Interviewer: What is the target?

Designer: It is MraZ, a transcriptional regulator from Lactobacillus helveticus.

Interviewer: And the site?

Designer: A largely helical surface with adjoining strands and loops, where lysines and arginines lie among hydrophobic side chains.

Interviewer: The target's sequence is: MFMGEYHHNLDNKGRLIIPAKLRDQIENKMVFTRGMEGCIFGYSMEEWQKIEAKLAKLPLTKRNTRKFMRLFYSGAMESEFDKQGRVNFTSTLKAHAGLIKECVIIGVSDRIEIWAKERWDSFEEEANEDYDDIAENLDDIEL

Our starting minibinder, 67 residues long, is: SIEDDYAVAFLFGLDDDSEEEVKALLKKYTGISYETYLRYKERFENAKTADEAMDVFWELMEEVRRQ

Modelled complex:
């Protein structure tokens, strides 16, 4: 179970530390994919194997299945952590997530997410506005 | 859960199936409407970049999870 919010910068070689609290729950590897809303998703090998088992059942004779499989796997990378717990993401994943310097790593139950800090801050600002609107509506409605 | 998250991949493989077959699978595995499925399928087919196509996939996954 992945939890928490962590802040790290890419180093001069573009590598990112994955926090030890997230790495200690898994073996020495993760699979990273394009994530929703311009982030990177990271899966344990155990979770990745479940995903692959589901994908193996798809009918490869179907055009949309082949398109999805090509995009999904071509954007994925399997990575071992180095001695300091770092990953160097592909240029594809860095471009997708807009990773330049400051990153936010979060745990979201069955995956981790890696965000450019400015994108994470924008998401949090928008989410806080939605929360305030929800709280006002609950006061109006009364349970 | 994780099984629900990947049921959507089966739906993208239904591009040539009959409307009746698709409706039955949608009801059994996802709970989304046929109209909703067609909107996501069209967006996926018309996506011009990998990022756009994957966004459609993840958005459909979130819709399925809300069911």
């Amino acid at each position: 179970m992945f939890m928490g919010e962590y802040h790290h910068n890419l180093d001069n070689k573009g590598r990112l530390i994955i926090p030890a609290k997230l790495r200690d729950q898994i073996e020495n590897k993760m699979v990273f994919t394009r994530g929703m809303e311009g982030c990177i998703f990271g899966y344990s090998m155990e979770e990745w194997q479940k995903i692959e088992a589901k994908l193996a059942k798809l009918p490869l004779t179907k055009r949309n299945t082949r398109k999805f499989m090509r995009l999904f796997y071509s954007g994925a990378m399997e990575s071992e952590f180095d001695k300091q717990g770092r990953v160097n993401f592909t240029s594809t994943l860095k471009a997708h997530a807009g990773l330049i310097k400051e990153c936010v790593i979060i745990g979201v139950s069955d995956r981790i997410e890696i965000w450019a800090k400015e994108r994470w801050d924008s998401f949090e600002e928008e989410a806080n506005e939605d929360y305030d609107d929800i709280a006002e509506n609950l006061d109006d409605i009364e349970l | 859960s994780i099984e629900d998250d990947y049921a959507v991949a089966f739906l993208f493989g239904l591009d040539d199936d009959s409307e009746e077959e698709v409706k039955a699978l949608l009801k059994k595995y996802t709970g989304i409407s046929y109209e909703t499925y067609l909107r996501y399928k069209e967006r996926f087919e018309n996506a011009k970049t990998a990022d756009e196509a994957m966004d459609v996939f993840w958005e459909l996954m979130e819709e399925v999870r809300r069911q």

How much is known about this pair?

Designer: The structures and binding effects are all a model's informed guesses, not measurements. For the starting binder, our first running best, it finds no reliable placement on the target.

Interviewer: Each mutant is made by editing the running best. Characterise the outcome of p.Phe57Leu.

Designer: Impaired binding is predicted. The edit trades an aromatic ring in helix 4 for a smaller side chain, but neither version docks reliably, so contacts cannot explain the loss.

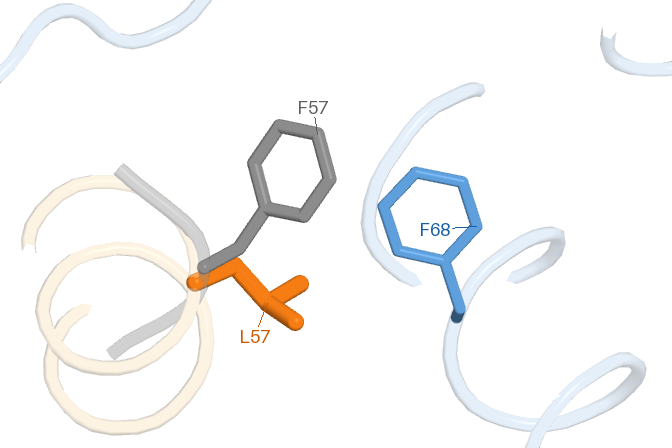
The p.Phe57Leu edit beside target Phe68, with the old side chain gray, the new one orange and the target blue. Only one of the repeated predictions is pictured each time, with dashes for its possible hydrogen bonds; the text goes by what most predictions agree on, which may be fewer bonds.

Interviewer: Is the p.Ala50Met mutant affinity-enhancing, affinity-reducing or neutral?

Designer: Affinity-reducing, as modelled. Helix 4 gains a longer hydrophobic side chain, but the binder's placement stays uncertain, and so does the cause.

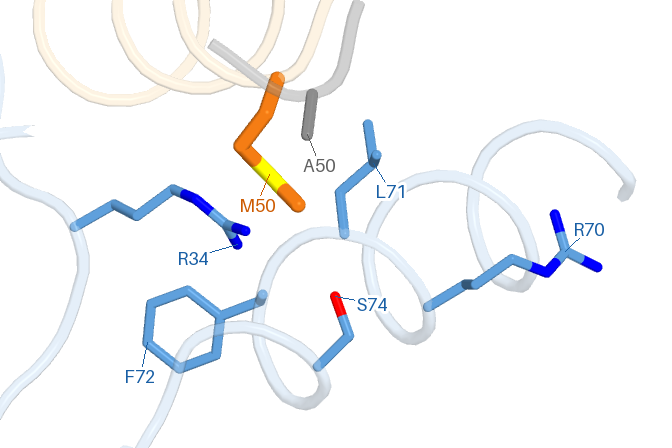
The p.Ala50Met edit with target Arg34, Leu71 and Phe72.

Interviewer: Suppose p.Tyr6Arg, p.Gly13Tyr and p.Met54Leu are introduced together. What happens to binding?

Designer: It is expected to weaken. The first two alter helix 1 and the third helix 4. No dependable complex emerges, and no single edit can be blamed.

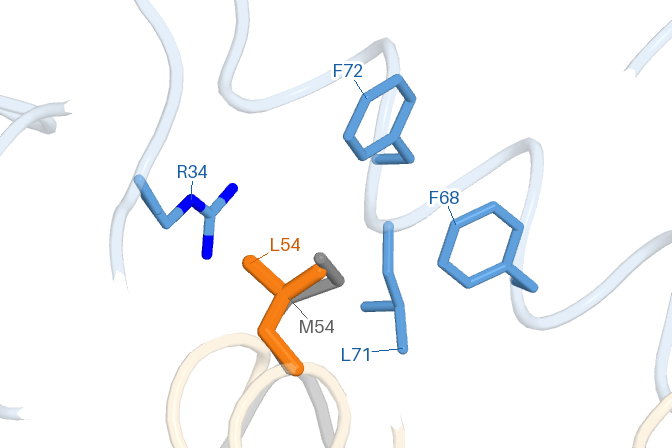
The p.Met54Leu edit with target Arg34, Phe68, Leu71 and Phe72.

Interviewer: Classify p.Asp15Glu: enhancing, neutral or detrimental?

Designer: About neutral in the prediction, so it is not kept. This loop residue retains its charge and grows by one methylene, and the binder still lacks a clear placement.

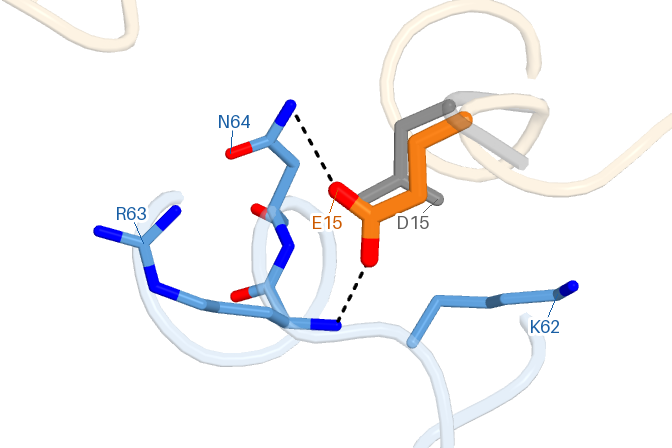
The p.Asp15Glu edit with target Lys62, Arg63 and Asn64.

Interviewer: True or false: with p.Glu3Ser, p.Phe10Leu and p.Glu45Asn, the mutant binds less well than the running best.

Designer: False; it is predicted to bind about as well. Removing acids from helices 1 and 3 and a ring from helix 1 leaves docking unresolved. We stay with the starting design.

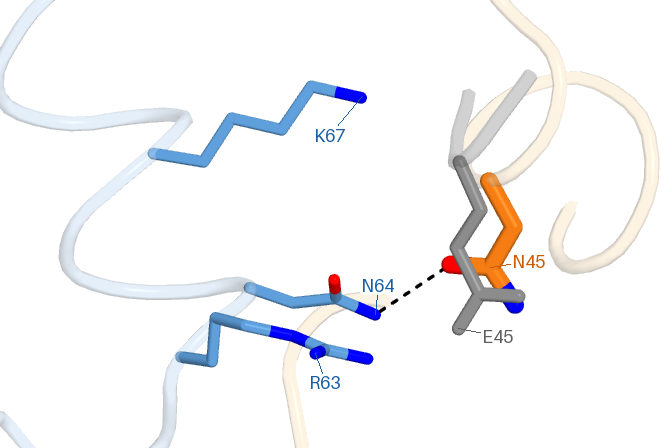
The p.Glu45Asn edit with target Arg63, Asn64 and Lys67.

Interviewer: Does p.Tyr6Asp reduce affinity?

Designer: Yes, computed affinity decreases. A short acid replaces an aromatic side chain in helix 1, with no trustworthy contacts to interpret before or after.

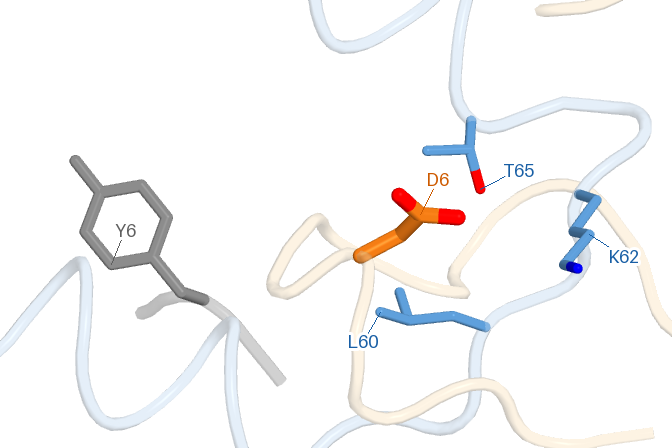
The p.Tyr6Asp edit with target Leu60, Lys62 and Thr65, the old binder overlaid on the new pose.

Interviewer: How would you characterise p.Asp5Ile?

Designer: Greatly improved binding is predicted, making this the running best. The binder now has a defined placement, with Ile5 in helix 1 lightly touching target Tyr43, Ile51, Leu55 and Phe68. Since those contacts are faint, the gain may owe much to removing the aspartate, whose charge would be costly to bury against such a hydrophobic patch.

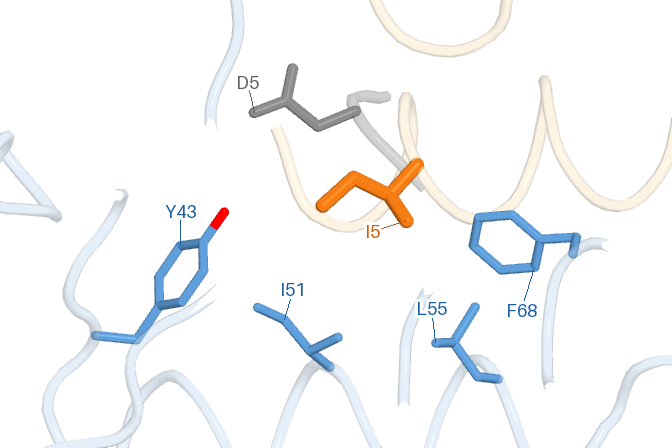
The p.Asp5Ile edit with target Tyr43, Ile51, Leu55 and Phe68.

Interviewer: Does the p.Tyr6His mutant count as affinity-enhancing, affinity-reducing or neutral?

Designer: Affinity-reducing, by prediction. Binder Tyr6 lies against target Lys54 and Leu58, whereas histidine keeps only Lys54. The smaller, more polar ring probably covers the leucine poorly, and closer contact between binder Ile5 and target Ile51 does not compensate.

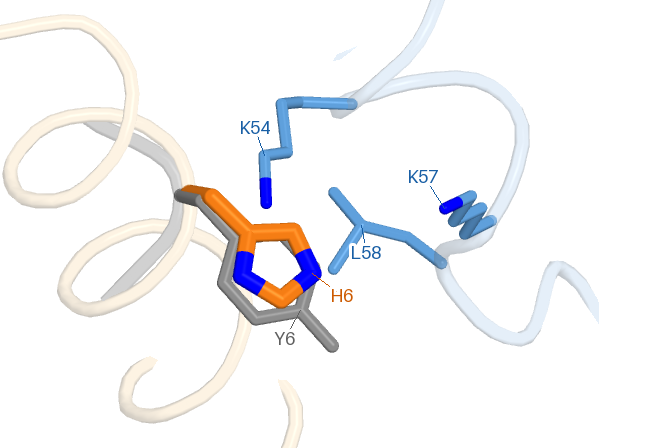
The p.Tyr6His edit with target Lys54, Lys57 and Leu58.

Interviewer: Suppose we introduce p.Glu3Leu, p.Ala53Tyr and p.Glu62Tyr. What follows?

Designer: Binding is expected to weaken. Binder Glu3 loses its salt bridge to target Lys54. In helix 4, Tyr62 only grazes target Met36, where glutamate sits closely, while Tyr53 extends alanine's faint touch on target Leu71 into packing with Lys67, Phe68 and Leu71. Other contacts form too, but binder Phe44 loses target Asn64 and Lys67. The new contacts apparently do not repay the lost ones.

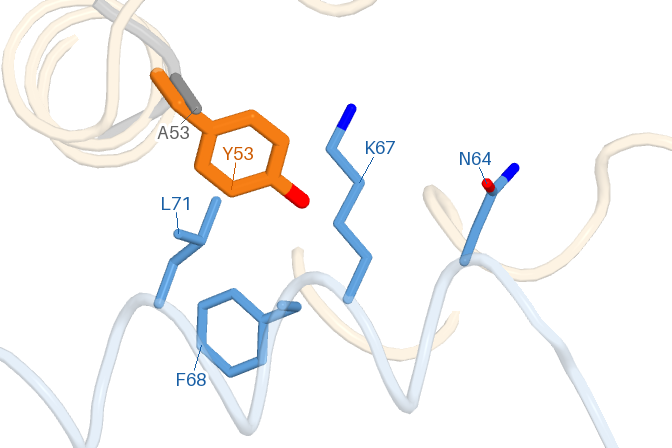
The p.Ala53Tyr edit with target Asn64, Lys67, Phe68 and Leu71.

Interviewer: True or false: p.Glu3Asn, p.Asp15Asn and p.Asp51Lys together weaken binding.

Designer: True; predicted binding is far poorer, and reliable docking is lost. In the running best, Glu3 pairs with target Lys54, Asp15 brushes target Lys62, and Asp51 in helix 4 has a salt bridge to target Arg34 and a hydrogen bond to His96. Neutralising two acids and reversing a third probably suits this basic surface badly.

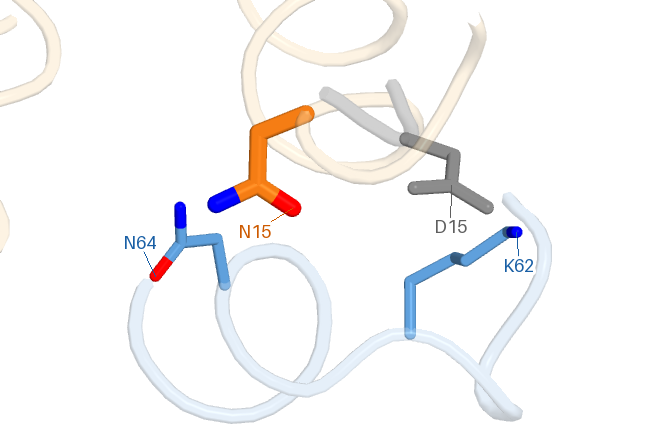
The p.Asp15Asn edit with target Lys62 and Asn64, the mutant overlaid on the earlier design's pose.

Interviewer: Does p.Asp15Glu reduce affinity in the present running best?

Designer: No, predicted affinity rises sharply, and the edit is carried forward with Ile5. Where aspartate only brushes target Lys62, glutamate rests against it and hydrogen-bonds to the backbone of target Arg63. Binder Tyr6 and Trp58 also gain target Lys57 and Phe72, respectively, while binder Phe10 loosens from target Leu58. The same edit is neutral in the starting design, so extra reach seems to pay only once the binder is seated.

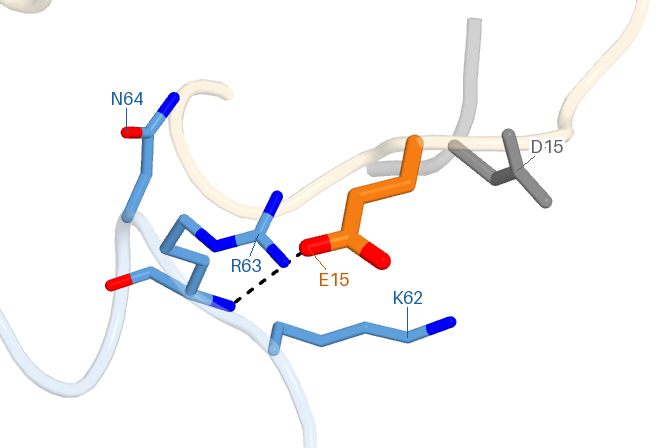
The p.Asp15Glu edit with target Lys62, Arg63 and Asn64.

Interviewer: Characterise p.Ile2Thr with p.Tyr6Arg and p.Glu15Asp.

Designer: Severely impaired binding, as modelled. In helix 1, Thr2 keeps target Lys50 and Ile51 but loses Lys54, and Arg6 keeps target Lys54 but loses Lys57 and Leu58. Binder Asp15 gives up the hydrogen bond to target Arg63. That reversal probably contributes, given the previous mutant, but the other edits' shares are unknown.

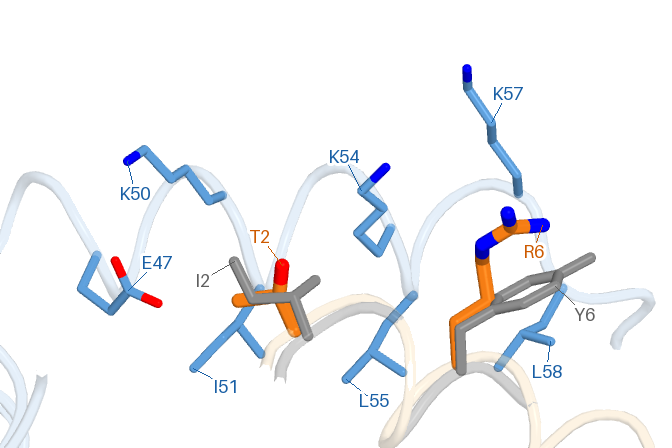
The p.Ile2Thr and p.Tyr6Arg edits with target Lys50, Ile51, Lys54, Lys57 and Leu58.

Interviewer: How do you classify the mutant with p.Gly13Tyr, p.Phe57Met and p.Trp58Leu?

Designer: Strongly affinity-reducing in the model, with no dependable placement left. Binder Phe57 normally meets target Phe68, while binder Trp58 nestles against target Met36, Phe41 and Phe72 and hydrogen-bonds to the Arg34 backbone. Leucine has neither that broad ring nor its hydrogen-bond donor. Tyrosine may also crowd target Lys62, Asn64 and Thr65, which glycine just skims. These effects cannot be separated.

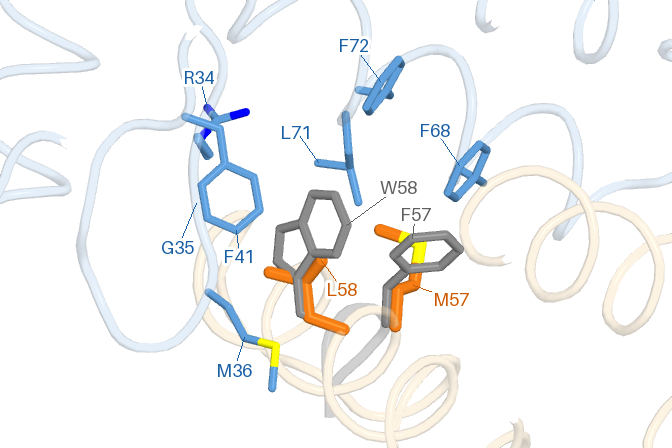
The p.Trp58Leu and p.Phe57Met edits with target Arg34, Met36, Phe41, Phe68 and Phe72.

Interviewer: What would happen with p.Ile5Leu, p.Phe10Val and p.Phe12His?

Designer: Binding is expected to weaken greatly, and docking becomes uncertain. Beforehand, binder Ile5 lightly touches the hydrophobic patch, Phe10 grazes target Leu58 and Pro59, and binder Phe12 has a backbone hydrogen bond to target Asn64. Such modest contacts hardly explain the loss; helix 1 itself may be disturbed.

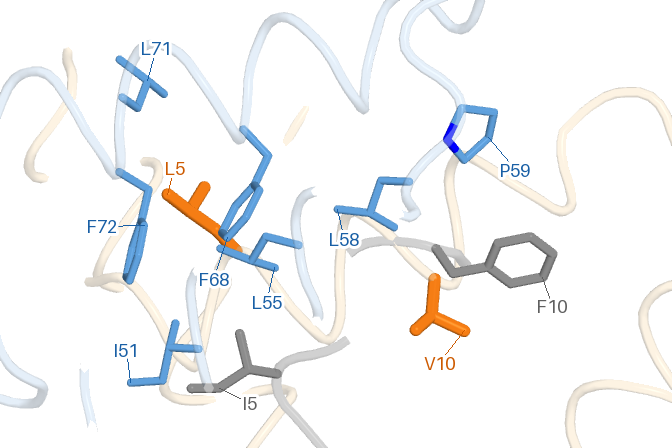
The p.Ile5Leu and p.Phe10Val edits with target Ile51, Leu55, Leu58, Pro59 and Phe68, the mutant overlaid on the earlier design's pose.

Interviewer: Together, are p.Ile2Val, p.Phe10Met and p.Asp55Gln enhancing, neutral or detrimental?

Designer: Enhancing, by prediction, and all three join the running best. Valine preserves isoleucine's contacts with target Lys50, Ile51 and Lys54. Flexible methionine settles against target Leu58, which phenylalanine only grazes. In helix 4, Gln55 hydrogen-bonds to the backbone of target Glu37, replacing an acid that lies near that acidic residue. Binder Tyr6 loses target Lys57. Either new contact could help, but neither is tested alone.

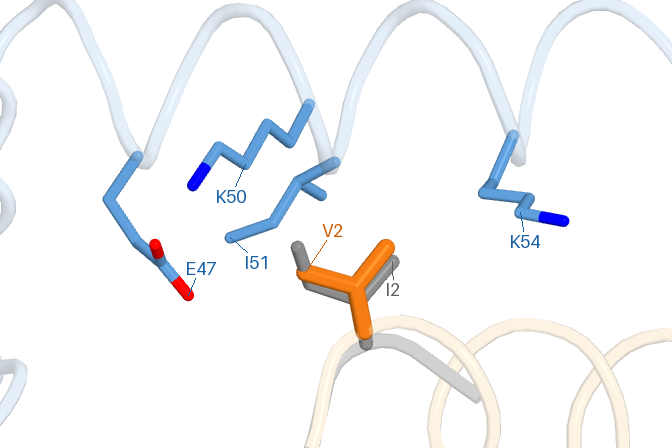
The p.Ile2Val edit with target Glu47, Lys50, Ile51 and Lys54.

Interviewer: True or false: with p.Gly13Ser, the mutant binds less well than the running best.

Designer: True; it is predicted to bind far less well. Glycine skims target Lys62, Asn64 and Thr65, whereas serine presses against Thr65, and Phe44 and Glu45 in binder helix 3 lose their packing with target Asn64. Even a small side chain here may shift the neighbouring interface.

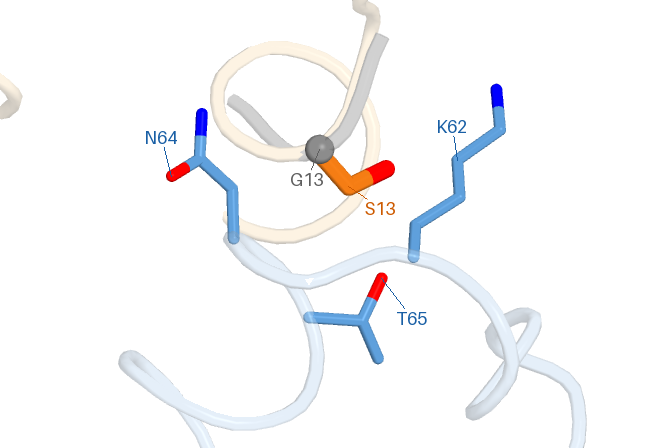
The p.Gly13Ser edit with target Lys62, Asn64 and Thr65.

Interviewer: Does p.Gly13Ser combined with p.Asp17Glu and p.Leu25Tyr reduce affinity?

Designer: Yes, computed affinity decreases, though less than with serine alone. Serine now meets target Pro59 and Lys62. Binder Glu15 gains hydrogen bonds to target Asn64, while binder Phe12 trades its bond there for packing. In the binder's loop, Glu17 newly brushes target Lys62, and position 25 in helix 2 stays off the interface. Which addition softens the loss is unclear.

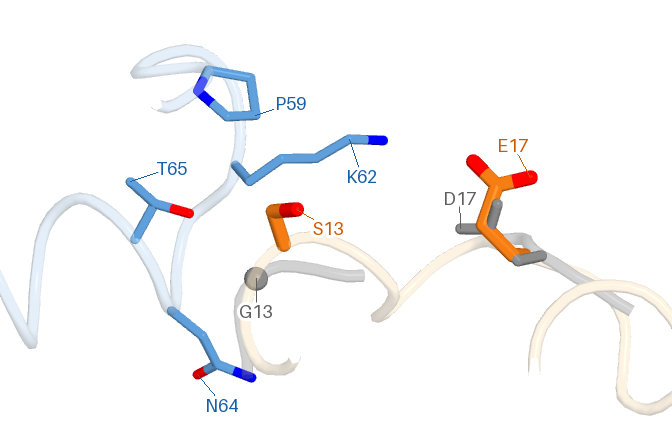
The p.Gly13Ser and p.Asp17Glu edits with target Pro59, Lys62, Asn64 and Thr65.

Interviewer: Characterise p.Phe44Gln with p.Ala50Tyr and p.Arg66Asn.

Designer: Greatly impaired binding is predicted. Unlike alanine, Tyr50 sits firmly against target Arg34, Leu71 and Gly75, and bonds to the Leu71 backbone. However, Gln44 retains only a trace of phenylalanine's hold on target Asn64, Lys67 and Phe68, and binder Phe12 and Glu45 lose hydrogen bonds to Asn64. Binder position 66 makes no lasting contact either way, but its neighbour Arg65 approaches target Arg111. Lost contacts and charge repulsion plausibly outweigh the gains.

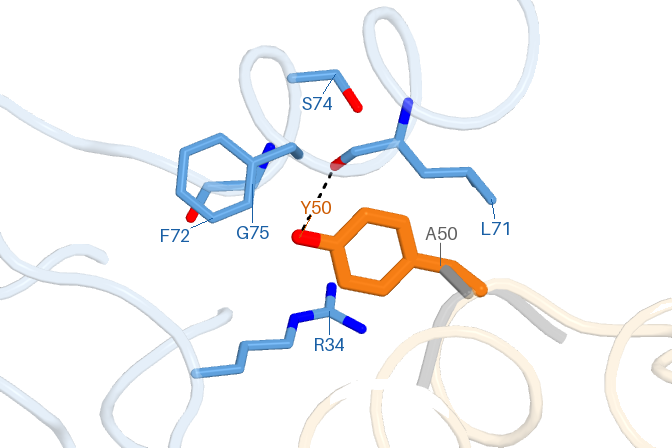
The p.Ala50Tyr edit with target Arg34, Leu71 and Gly75.

Interviewer: Which design is best overall?

Designer: The one carrying p.Ile2Val, p.Asp5Ile, p.Phe10Met, p.Asp15Glu and p.Asp55Gln. Its interface is modelled with confidence, and its predicted binding is far better than the starting design's.

Its sequence is: SVEDIYAVAMLFGLEDDSEEEVKALLKKYTGISYETYLRYKERFENAKTADEAMQVFWELMEEVRRQ

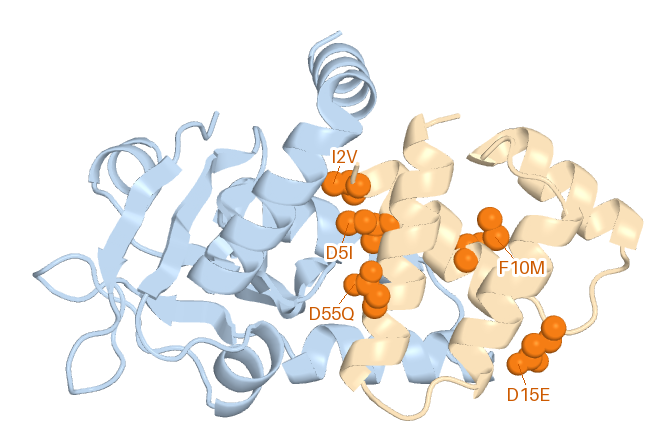
The final complex, with the target pale blue, the binder pale orange and side chains that differ from the start as orange spheres.

Interviewer: What does this target want from a binder?

Designer: The predictions most clearly favor isoleucine over an acid at binder position 5, facing the hydrophobic patch around target Ile51, and then glutamate at 15 to reach the target's Arg63 backbone. Single edits also favor tyrosine at 6 and glycine at 13.

On the weaker evidence of combined edits, they favor acids at binder positions 3 and 51 for target Lys54 and Arg34, and aromatic rings at binder positions 44, 57 and 58 around target Phe68 and Phe72. Binder Val2, Met10 and Gln55 are favored as a set. They argue against stripping the acids that meet the target's basic residues, shrinking those rings, or adding bulk at the expense of the contacts around target Asn64 and Lys67.